# Substitutions in a nanobody against a DUF3558 domain-containing protein

The site on the DUF3558 domain-containing protein of *Actinokineospora spheciospongiae* posed a problem of mixed chemistry. Its strands and loops placed aromatic and aliphatic side chains among amides, hydroxyls and charged groups, so a binder had to cover nonpolar surface without leaving buried polar atoms unpaired.

Target sequence: MASLDPCEMLTDAQKRTLGVTGEPKPNETTSSKYCQWQVDDNPAVPDGYALGVLVFPESGIDQVNAVGEKTPVTVGSRRAIQSVRAGGSVCAISIEVTATSRVDVQASGDDAPELCTAALDAAKVVEPELP

Starting nanobody (VHH, 122 residues): QVQLQESGGGLVQAGGSLRLSCAAAGRISSDDNMGWFRQAPGKEREFVGTMVPVFGKTYYADSVKGRFIISRDNAKNTVYLQMNSLKPEDTAVYYCAASTKVDNYDGDMDYWGQGTQVTVSS

Predicted starting complex, target first:
Amino acid sequence: MASLDPCEMLTDAQKRTLGVTGEPKPNETTSSKYCQWQVDDNPAVPDGYALGVLVFPESGIDQVNAVGEKTPVTVGSRRAIQSVRAGGSVCAISIEVTATSRVDVQASGDDAPELCTAALDAAKVVEPELP
Amino acid sequence: QVQLQESGGGLVQAGGSLRLSCAAAGRISSDDNMGWFRQAPGKEREFVGTMVPVFGKTYYADSVKGRFIISRDNAKNTVYLQMNSLKPEDTAVYYCAASTKVDNYDGDMDYWGQGTQVTVSS
């Protein structure tokens, strides 16, 4: 879990499928690692959005920080939570890795329903790379 | 612990501007999320905007986009809310908030200020 590198989770072919146009932008905190890409080639979101992959080695899906409704979804065979954050500017799919760890796949842009579809599509690409 | 103290509230006419300040004391990191919320009488507290340093982005509620700007002076541990083109519906108590959790933009923030009143008269 802590050895996951979010910037290495997507192949070039997967990036083309998702519409990624930018280079990976890594960063980390004491509690998470993440990577961010610009996506400009997804026709469902023509204005573009930022795709983020966040690794939380010590925070599970029951610890997701969202004020609104958390919608249970399934990604592959894994439990996941869809949540809208930042007043509609972020939609995240939080994928269970263990009872105490997760990976979030998020799309951030202008407004929510297209962002949630984009985040879920990316989550389905990321999920097979999880331990 | 972190303490947050807002200032700069007051009475302003519609179309006017105010700048709110939020001074942070204690152990706050330049990587922590800091933002603003507001609560009008008889309404639930609502998200205004949050600066997320690790993503290099600031997120705003639709009702304030283009009118409000959040900025931060890390040397002073101070976050600002520049409010332009104010409307009577912007009347509220404004709260500064901070979170150490990178995924927390508008949820249960870890630290809250006491609030400062902004009144926009027509």
């Amino acid at each position: 879990m802590a050895s996951l590198d979010p910037c290495e989770m997507l192949t070039d072919a997967q990036k083309r499928t998702l519409g990624v146009t930018g280079e990976p932008k890594p960063n980390e905190t004491t509690s998470s690692k993440y990577c961010q890409w610009q996506v400009d080639d997804n026709p469902a979101v023509p204005d573009g959005y930022a795709l983020g992959v966040l690794v939380f080695p010590e925070s599970g899906i029951d610890q997701v920080n969202a004020v609104g409704e958390k919608t249970p979804v399934t990604v592959g065979s894994r439990r996941a939570i869809q949540s809208v954050r930042a007043g509609g500017s972020v939609c995240a799919i939080s994928i269970e890795v263990t009872a105490t760890s997760r990976v979030d796949v998020q799309a951030s842009g202008d407004d929510a329903p297209e962002l949630c579809t984009a985040a879920l599509d990316a989550a389905k690409v990321v999920e097979p790379e999880l331990p | 612990q972190v303490q947050l103290q807002e200032s700069g509230g007051g009475l302003v006419q519609a179309g006017g501007s105010l700048r709110l300040s939020c001074a942070a004391a204690g152990r706050i990191s330049s990587d922590d999320n800091m933002g603003w919320f507001r609560q009008a009488p008889g309404k639930e507290r609502e998200f205004v905007g949050t600066m997320v340093p690790v993503f290099g982005k600031t997120y705003y509620a639709d009702s304030v986009k283009g009118r409000f700007i959040i900025s931060r002076d890390n040397a002073k541990n101070t976050v600002y809310l520049q409010m332009n083109s104010l409307k009577p519906e912007d009347t509220a108590v404004y709260y500064c908030a901070a979170s150490t959790k990178v995924d927390n933009y508008d949820g249960d923030m870890d630290y809250w200020g006491q609030g400062t009143q902004v009144t926009v008269s027509s």

All structures and binding outcomes were computed, and none was measured experimentally. Residues were numbered sequentially along each chain, not by an antibody scheme. Each mutant was made from, and compared with, the best design up to that point, called the working design.

In the starting model, the binder's CDR2 lay against target Y34, L54 and V90. Its CDR3 reached target F56, N65, R102 and the segment from R85 to G87.

## F55L and D106W

Binder F55, in CDR2, rested on target Y34, L54 and Q106. Binder D106, in CDR3, lay against target R85 and A86 and hydrogen-bonded to the backbone of A86 and G87. It seemed that F55L with D106W left predicted affinity far lower.

No reliable binding mode emerged, and the pair was discarded. Either the loss of a ring at 55 or the added bulk at 106 could have been responsible.

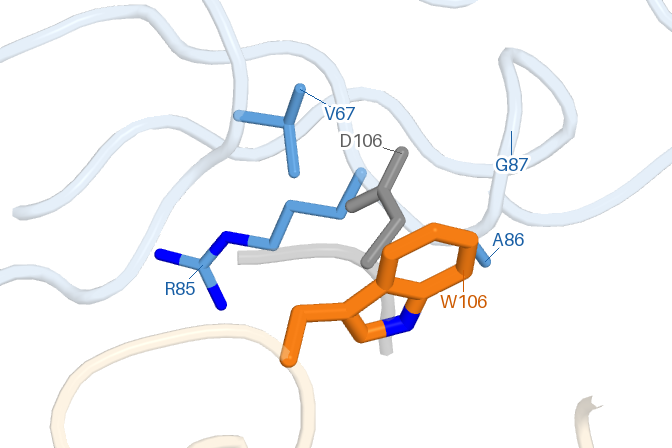
Binder D106W beside target V67, R85, A86 and G87, with the old side chain in gray, the new one in orange and target residues in blue. The close-ups each come from a single predicted structure, whose polar contacts are dashed; the text follows the consensus of the predictions, so the two can differ.

## Y105W

In CDR3, binder Y105 touched target R85, A86 and V90 and formed a hydrogen bond with Q106. The computed outcome of Y105W was no real change in binding.

Tryptophan kept the packing but lost the hydrogen bond. Elsewhere, binder D106 gained a salt bridge to target R85, while framework F47 of the binder left target A86 and G87. These changes may have cancelled, and tyrosine was retained.

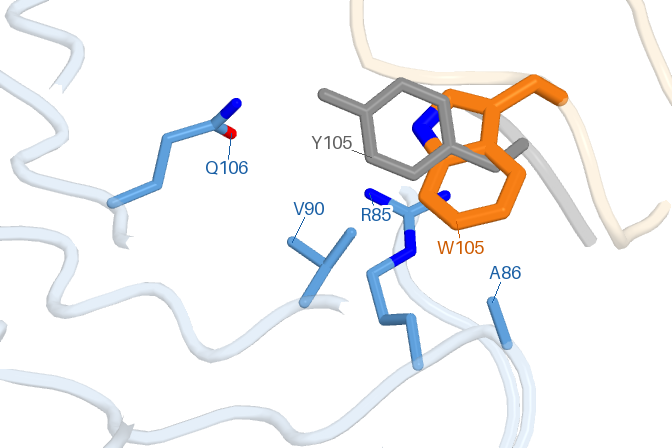
Binder Y105W with target R85, A86, V90 and Q106.

## N104H

Binder N104, also in CDR3, sat against the target's loop residue N65. N104H made what was predicted to be a far better binder than the working design.

Histidine kept that contact and added a hydrogen bond to N65, suggesting that its ring met the target amide more favorably. Contacts also changed in CDR2, including a new bond from the binder's F55 backbone to target Q36, so the benefit may not have been purely local. N104H was carried forward.

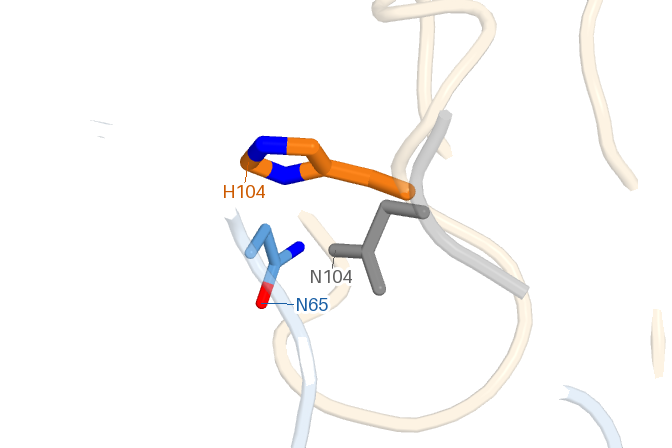
Binder N104H with target N65.

## F55D and K57W

This mutant altered binder F55, seated on target Y34, L54 and Q106, and its CDR2 neighbor K57, which only grazed target Q36, A50 and S108. With F55D and K57W, modelled recognition of the target was far poorer.

The binder could not be placed with confidence, and neither substitution was kept. Burying a carboxylate against tyrosine and leucine would plausibly be costly, although the tryptophan's effect could not be separated.

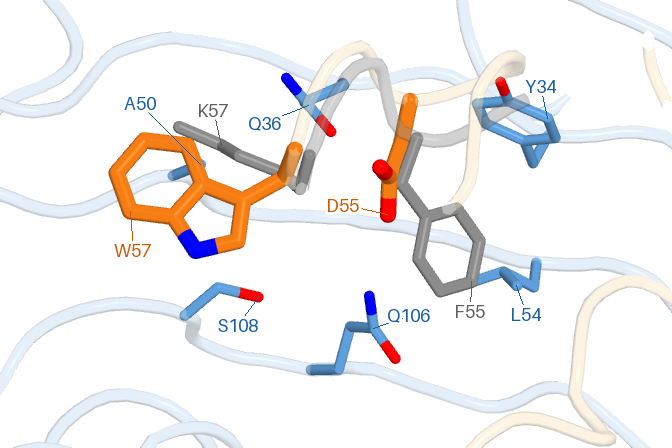
Binder F55D and K57W with target Y34, Q36, A50, L54, Q106 and S108.

## D106W

In the working design, binder D106 contacted target R85 and A86 and bonded to the A86 backbone. After D106W alone, predicted affinity was much lower.

The model gave no dependable pose, so this substitution was enough to disrupt the predicted complex. An indole was probably too large for the space beside the target loop, and it could not accept a hydrogen bond as a carboxylate does. Aspartate stayed.

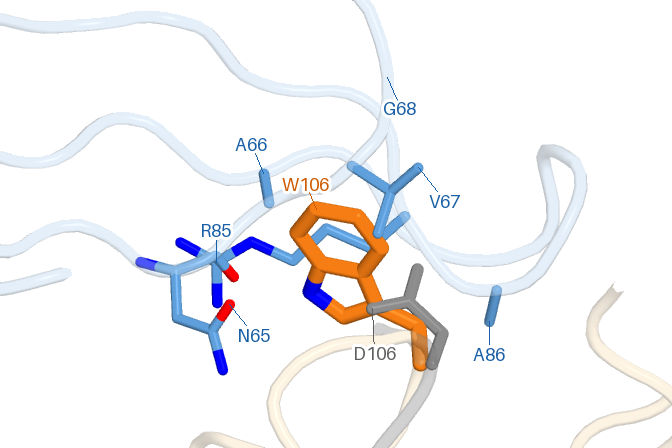
Binder D106W, laid onto the earlier design's pose, with target N65 to G68, R85 and A86.

## V54I and Y59F

In CDR2, binder V54 touched target N27 and Y34, while binder Y59 covered target A86, S89 and V90 and hydrogen-bonded to S108. Against the target, the mutant with V54I and Y59F was predicted to perform on par with the working design.

Isoleucine additionally reached target T29, and phenylalanine preserved the ring's packing while touching S108 without a hydrogen bond. Added nonpolar contact may have balanced lost polar contact. The pair was not adopted here.

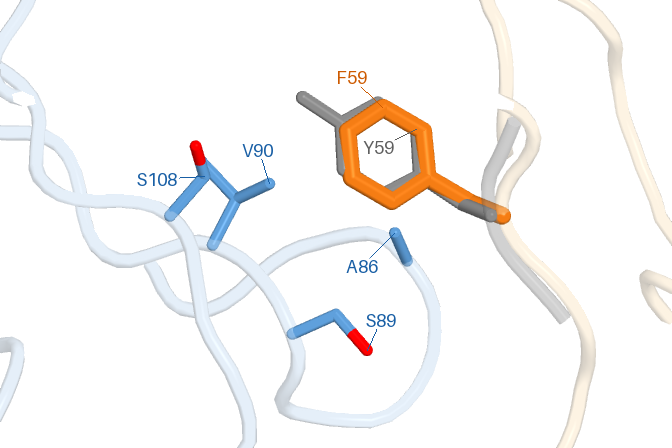
Binder Y59F with target A86, S89, V90 and S108.

## Y59N

Asparagine replaced binder Y59, removing the ring that lay across target A86, S89 and V90 and the hydroxyl that bonded to S108. Y59N appeared to leave computed affinity lower.

Of those partners, the shorter side chain kept only A86. New contacts elsewhere, including a salt bridge from binder D106 to target R85, evidently did not compensate. This suggested that the patch favored a broad ring, and the working design was unchanged.

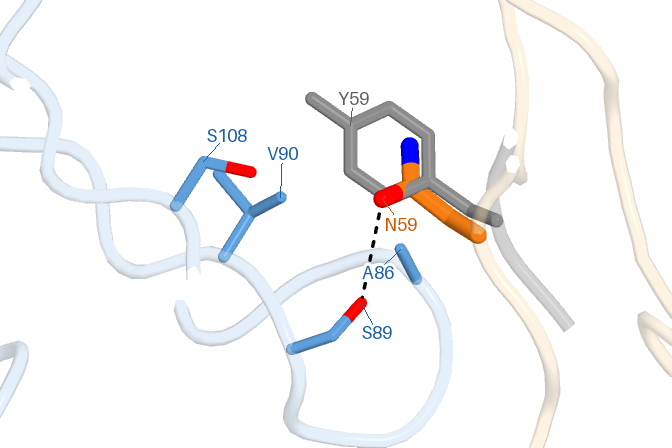
Binder Y59N with target A86, S89, V90 and S108.

## Y59W and D106Q

Binder Y59 and D106 both touched target A86, the former also reaching S89, V90 and S108 and the latter R85. The predicted outcome of Y59W with D106Q was essentially unchanged binding.

The pose, however, shifted. Tryptophan lay on target A86 and G87, glutamine had no stable partner, and binder F55 left target Y34. New contacts from binder S29 to target E28, T29 and T30 may have offset these losses. The mutant was set aside.

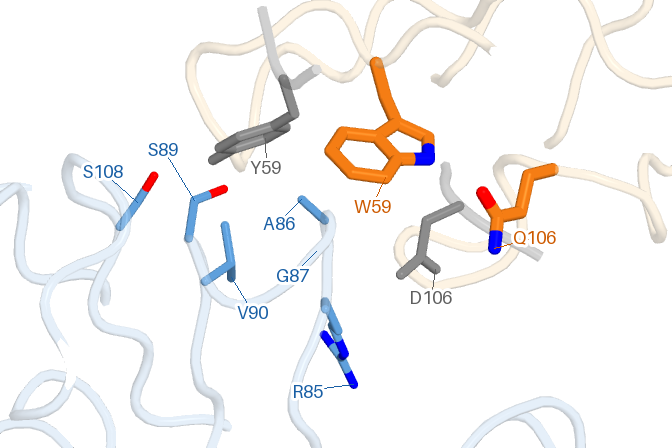
Binder Y59W and D106Q with target R85, A86, G87, S89, V90 and S108.

## T100R, K101E and H104N

In CDR3, binder T100 and K101 had no persistent target contacts, whereas H104 packed against and bonded to target N65. Together, T100R, K101E and H104N gave a binder expected to be poorer than the working design.

Arginine found no steady partner, glutamate bonded to N65, and the restored asparagine only brushed it. Losing histidine was a likely cause, given its earlier benefit, but the charge changes could also have contributed. All three were dropped.

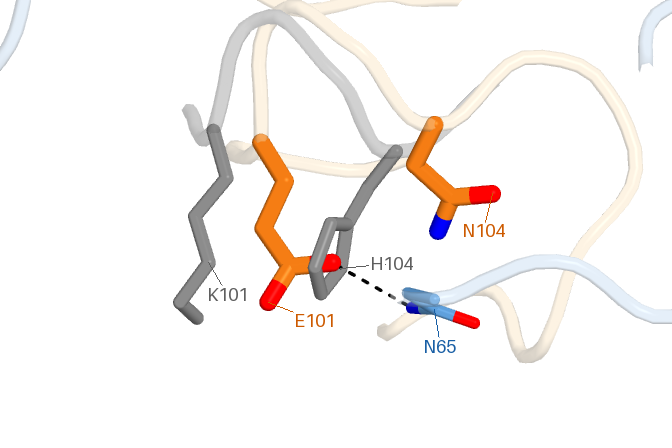
Binder H104N and K101E with target N65.

## G56D and K57M

In CDR2, binder G56 made no lasting contact, and K57 only skimmed target Q36, A50 and S108. In the mutant with G56D and K57M, predicted recognition of the target was improved.

Neither new side chain gained a contact, so direct interactions did not explain the result. Nearby, binder V54 now reached target T29, perhaps because altered charge or flexibility had adjusted the loop. Both substitutions joined H104 in the working design.

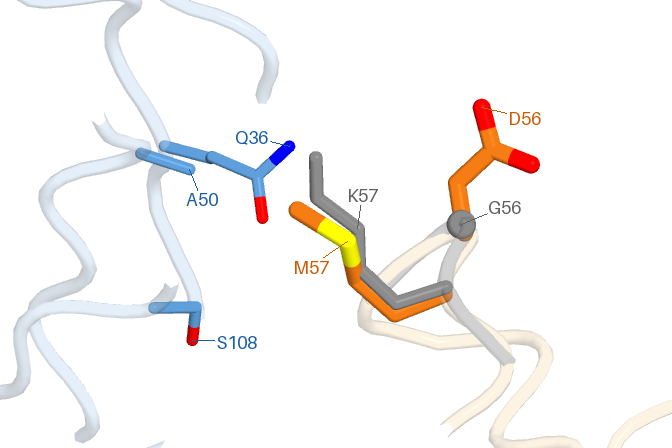
Binder K57M and G56D with target Q36, A50 and S108.

## V54I, Y59F and H104L

Binder V54 now touched target N27, T29 and Y34. Binder Y59 covered target A86 and V90 and bonded to S108, and binder H104 bonded to target N65. After V54I, Y59F and H104L, modelled affinity was higher.

Isoleucine extended the packing to target E28, and the backbone of binder P53 gained a bond to target N27. Phenylalanine and leucine kept their packing but gave up the hydrogen bonds, while binder M57 settled against target S108. Closer nonpolar fit may have outweighed the lost bonds. Because V54I with Y59F had been neutral earlier, the gain could have reflected leucine, the changed CDR2 background or both. All three were carried forward.

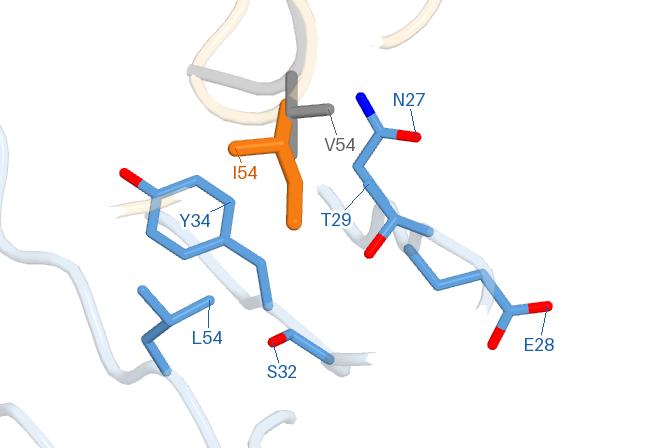
Binder V54I with target N27, E28, T29, S32, Y34 and L54.

## F55Y and D103Y

Binder F55 still rested on target Y34, L54 and Q106. In CDR3, binder D103 touched target F56, hydrogen-bonded with N65 and A66, and formed a salt bridge with R102, despite lying near target D104. The mutant with F55Y and D103Y was predicted to perform far worse against the target.

No credible pose was obtained, and the pair was rejected. Removing the carboxylate probably dismantled a polar network, although the extra hydroxyl at 55 may also have fitted poorly.

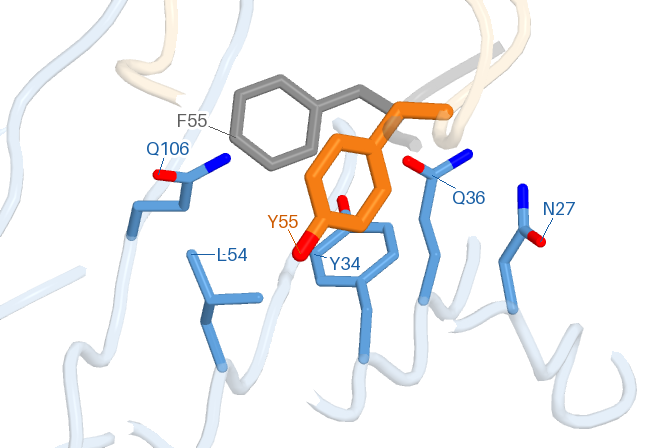
Binder F55Y, laid onto the earlier design's pose, with target N27, Y34, Q36, L54 and Q106.

## I54P

Binder I54 lay along target N27, E28, T29 and Y34, with its backbone bonded to N27. I54P seemed to leave predicted affinity far lower.

Proline retained only Y34, through packing and a backbone hydrogen bond, and binder positions 53 and 54 both lost their bonds to target N27. Its constrained ring and lack of an amide hydrogen probably prevented pairing with this strand. Isoleucine was kept.

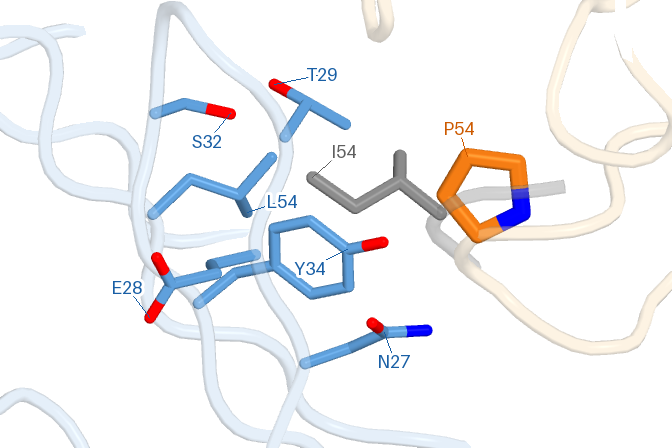
Binder I54P with target N27, E28, T29, S32, Y34 and L54.

## F59Y and G107A

Binder F59 covered target A86 and V90, and binder G107, in CDR3, scarcely reached target V67. The computed outcome of F59Y with G107A was a loss of binding.

Tyrosine regained its bond to target S108 and alanine met V67, but binder M57 lost its contact with S108. The contacts did not clearly explain the decline. The hydroxyl may have displaced methionine, or CDR3 may have needed glycine's flexibility. Neither substitution was retained.

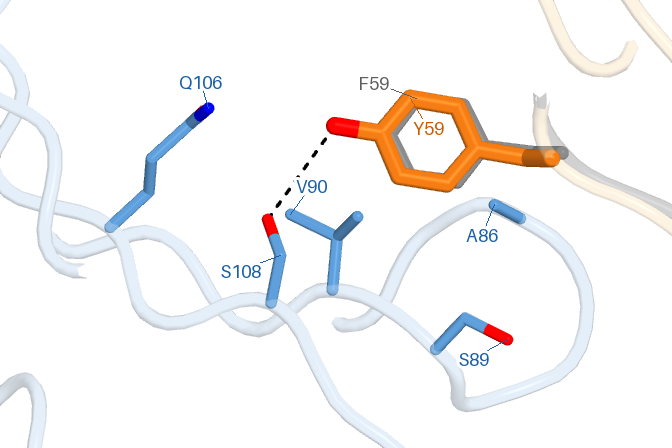
Binder F59Y with target A86, S89, V90, Q106 and S108.

## F55M, D106N and D108M

Binder F55 spanned target Y34, L54 and Q106. In CDR3, binder D106 held target R85 and A86, and binder D108 touched target V67. F55M, D106N and D108M yielded a binder predicted to be poorer than the working design.

M55 kept only target Y34, N106 exchanged the backbone bond at target A86 for one at V67, and M108 remained on V67. Reduced packing at 55 and the redirected bond were both plausible causes. The mutant was discarded.

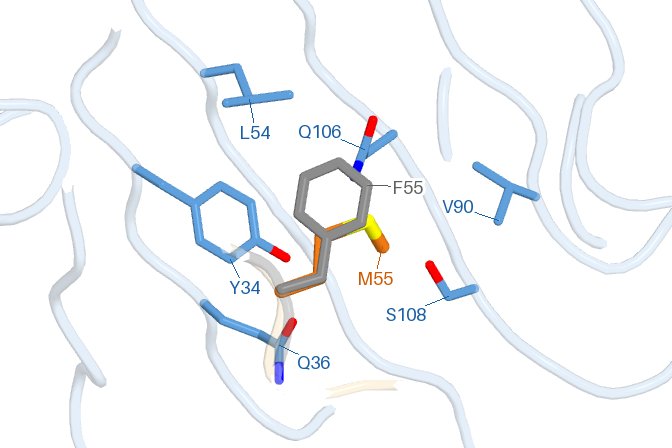
Binder F55M with target Y34, Q36, L54, V90, Q106 and S108.

## The resulting design and the target's preferences

The best design carried V54I, G56D, K57M, Y59F and N104L relative to the start. It was predicted to bind far better than the starting nanobody, with a confidently modelled interface.

Final sequence: QVQLQESGGGLVQAGGSLRLSCAAAGRISSDDNMGWFRQAPGKEREFVGTMVPIFDMTFYADSVKGRFIISRDNAKNTVYLQMNSLKPEDTAVYYCAASTKVDLYDGDMDYWGQGTQVTVSS

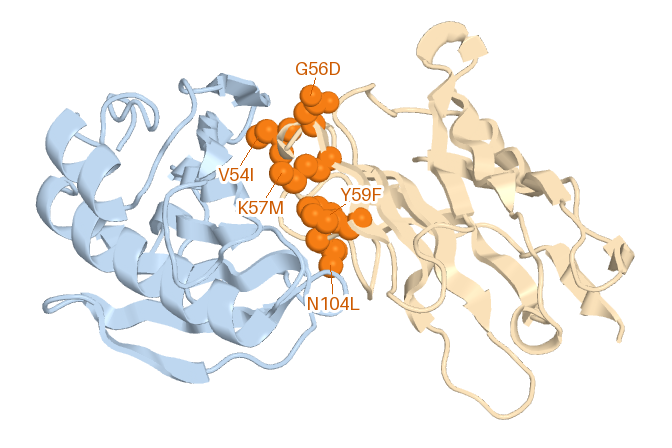
The whole final complex, with the target in pale blue, the binder in pale orange and side chains that differ from the start as orange spheres.

In the binder's CDR2, the predictions favored a branched aliphatic residue at 54 with its backbone free to bond to target N27, phenylalanine at 55 over target Y34 and L54, and an aromatic ring at 59 over target A86 and V90. Binder D56 and M57 were favored as a pair.

In CDR3, the best models kept aspartate at 103, facing target N65 and R102, and at 106, facing the target's A86 backbone. They placed histidine or leucine at 104 against target N65, although leucine was tested only in combination, and an aromatic residue at 105 against target R85 and A86.

The predictions argued directly against proline at binder position 54, asparagine at 59 and tryptophan at 106. Replacing binder F55, D103 or G107 was also unfavorable whenever it was tried, but always alongside other substitutions, so those cautions were less certain.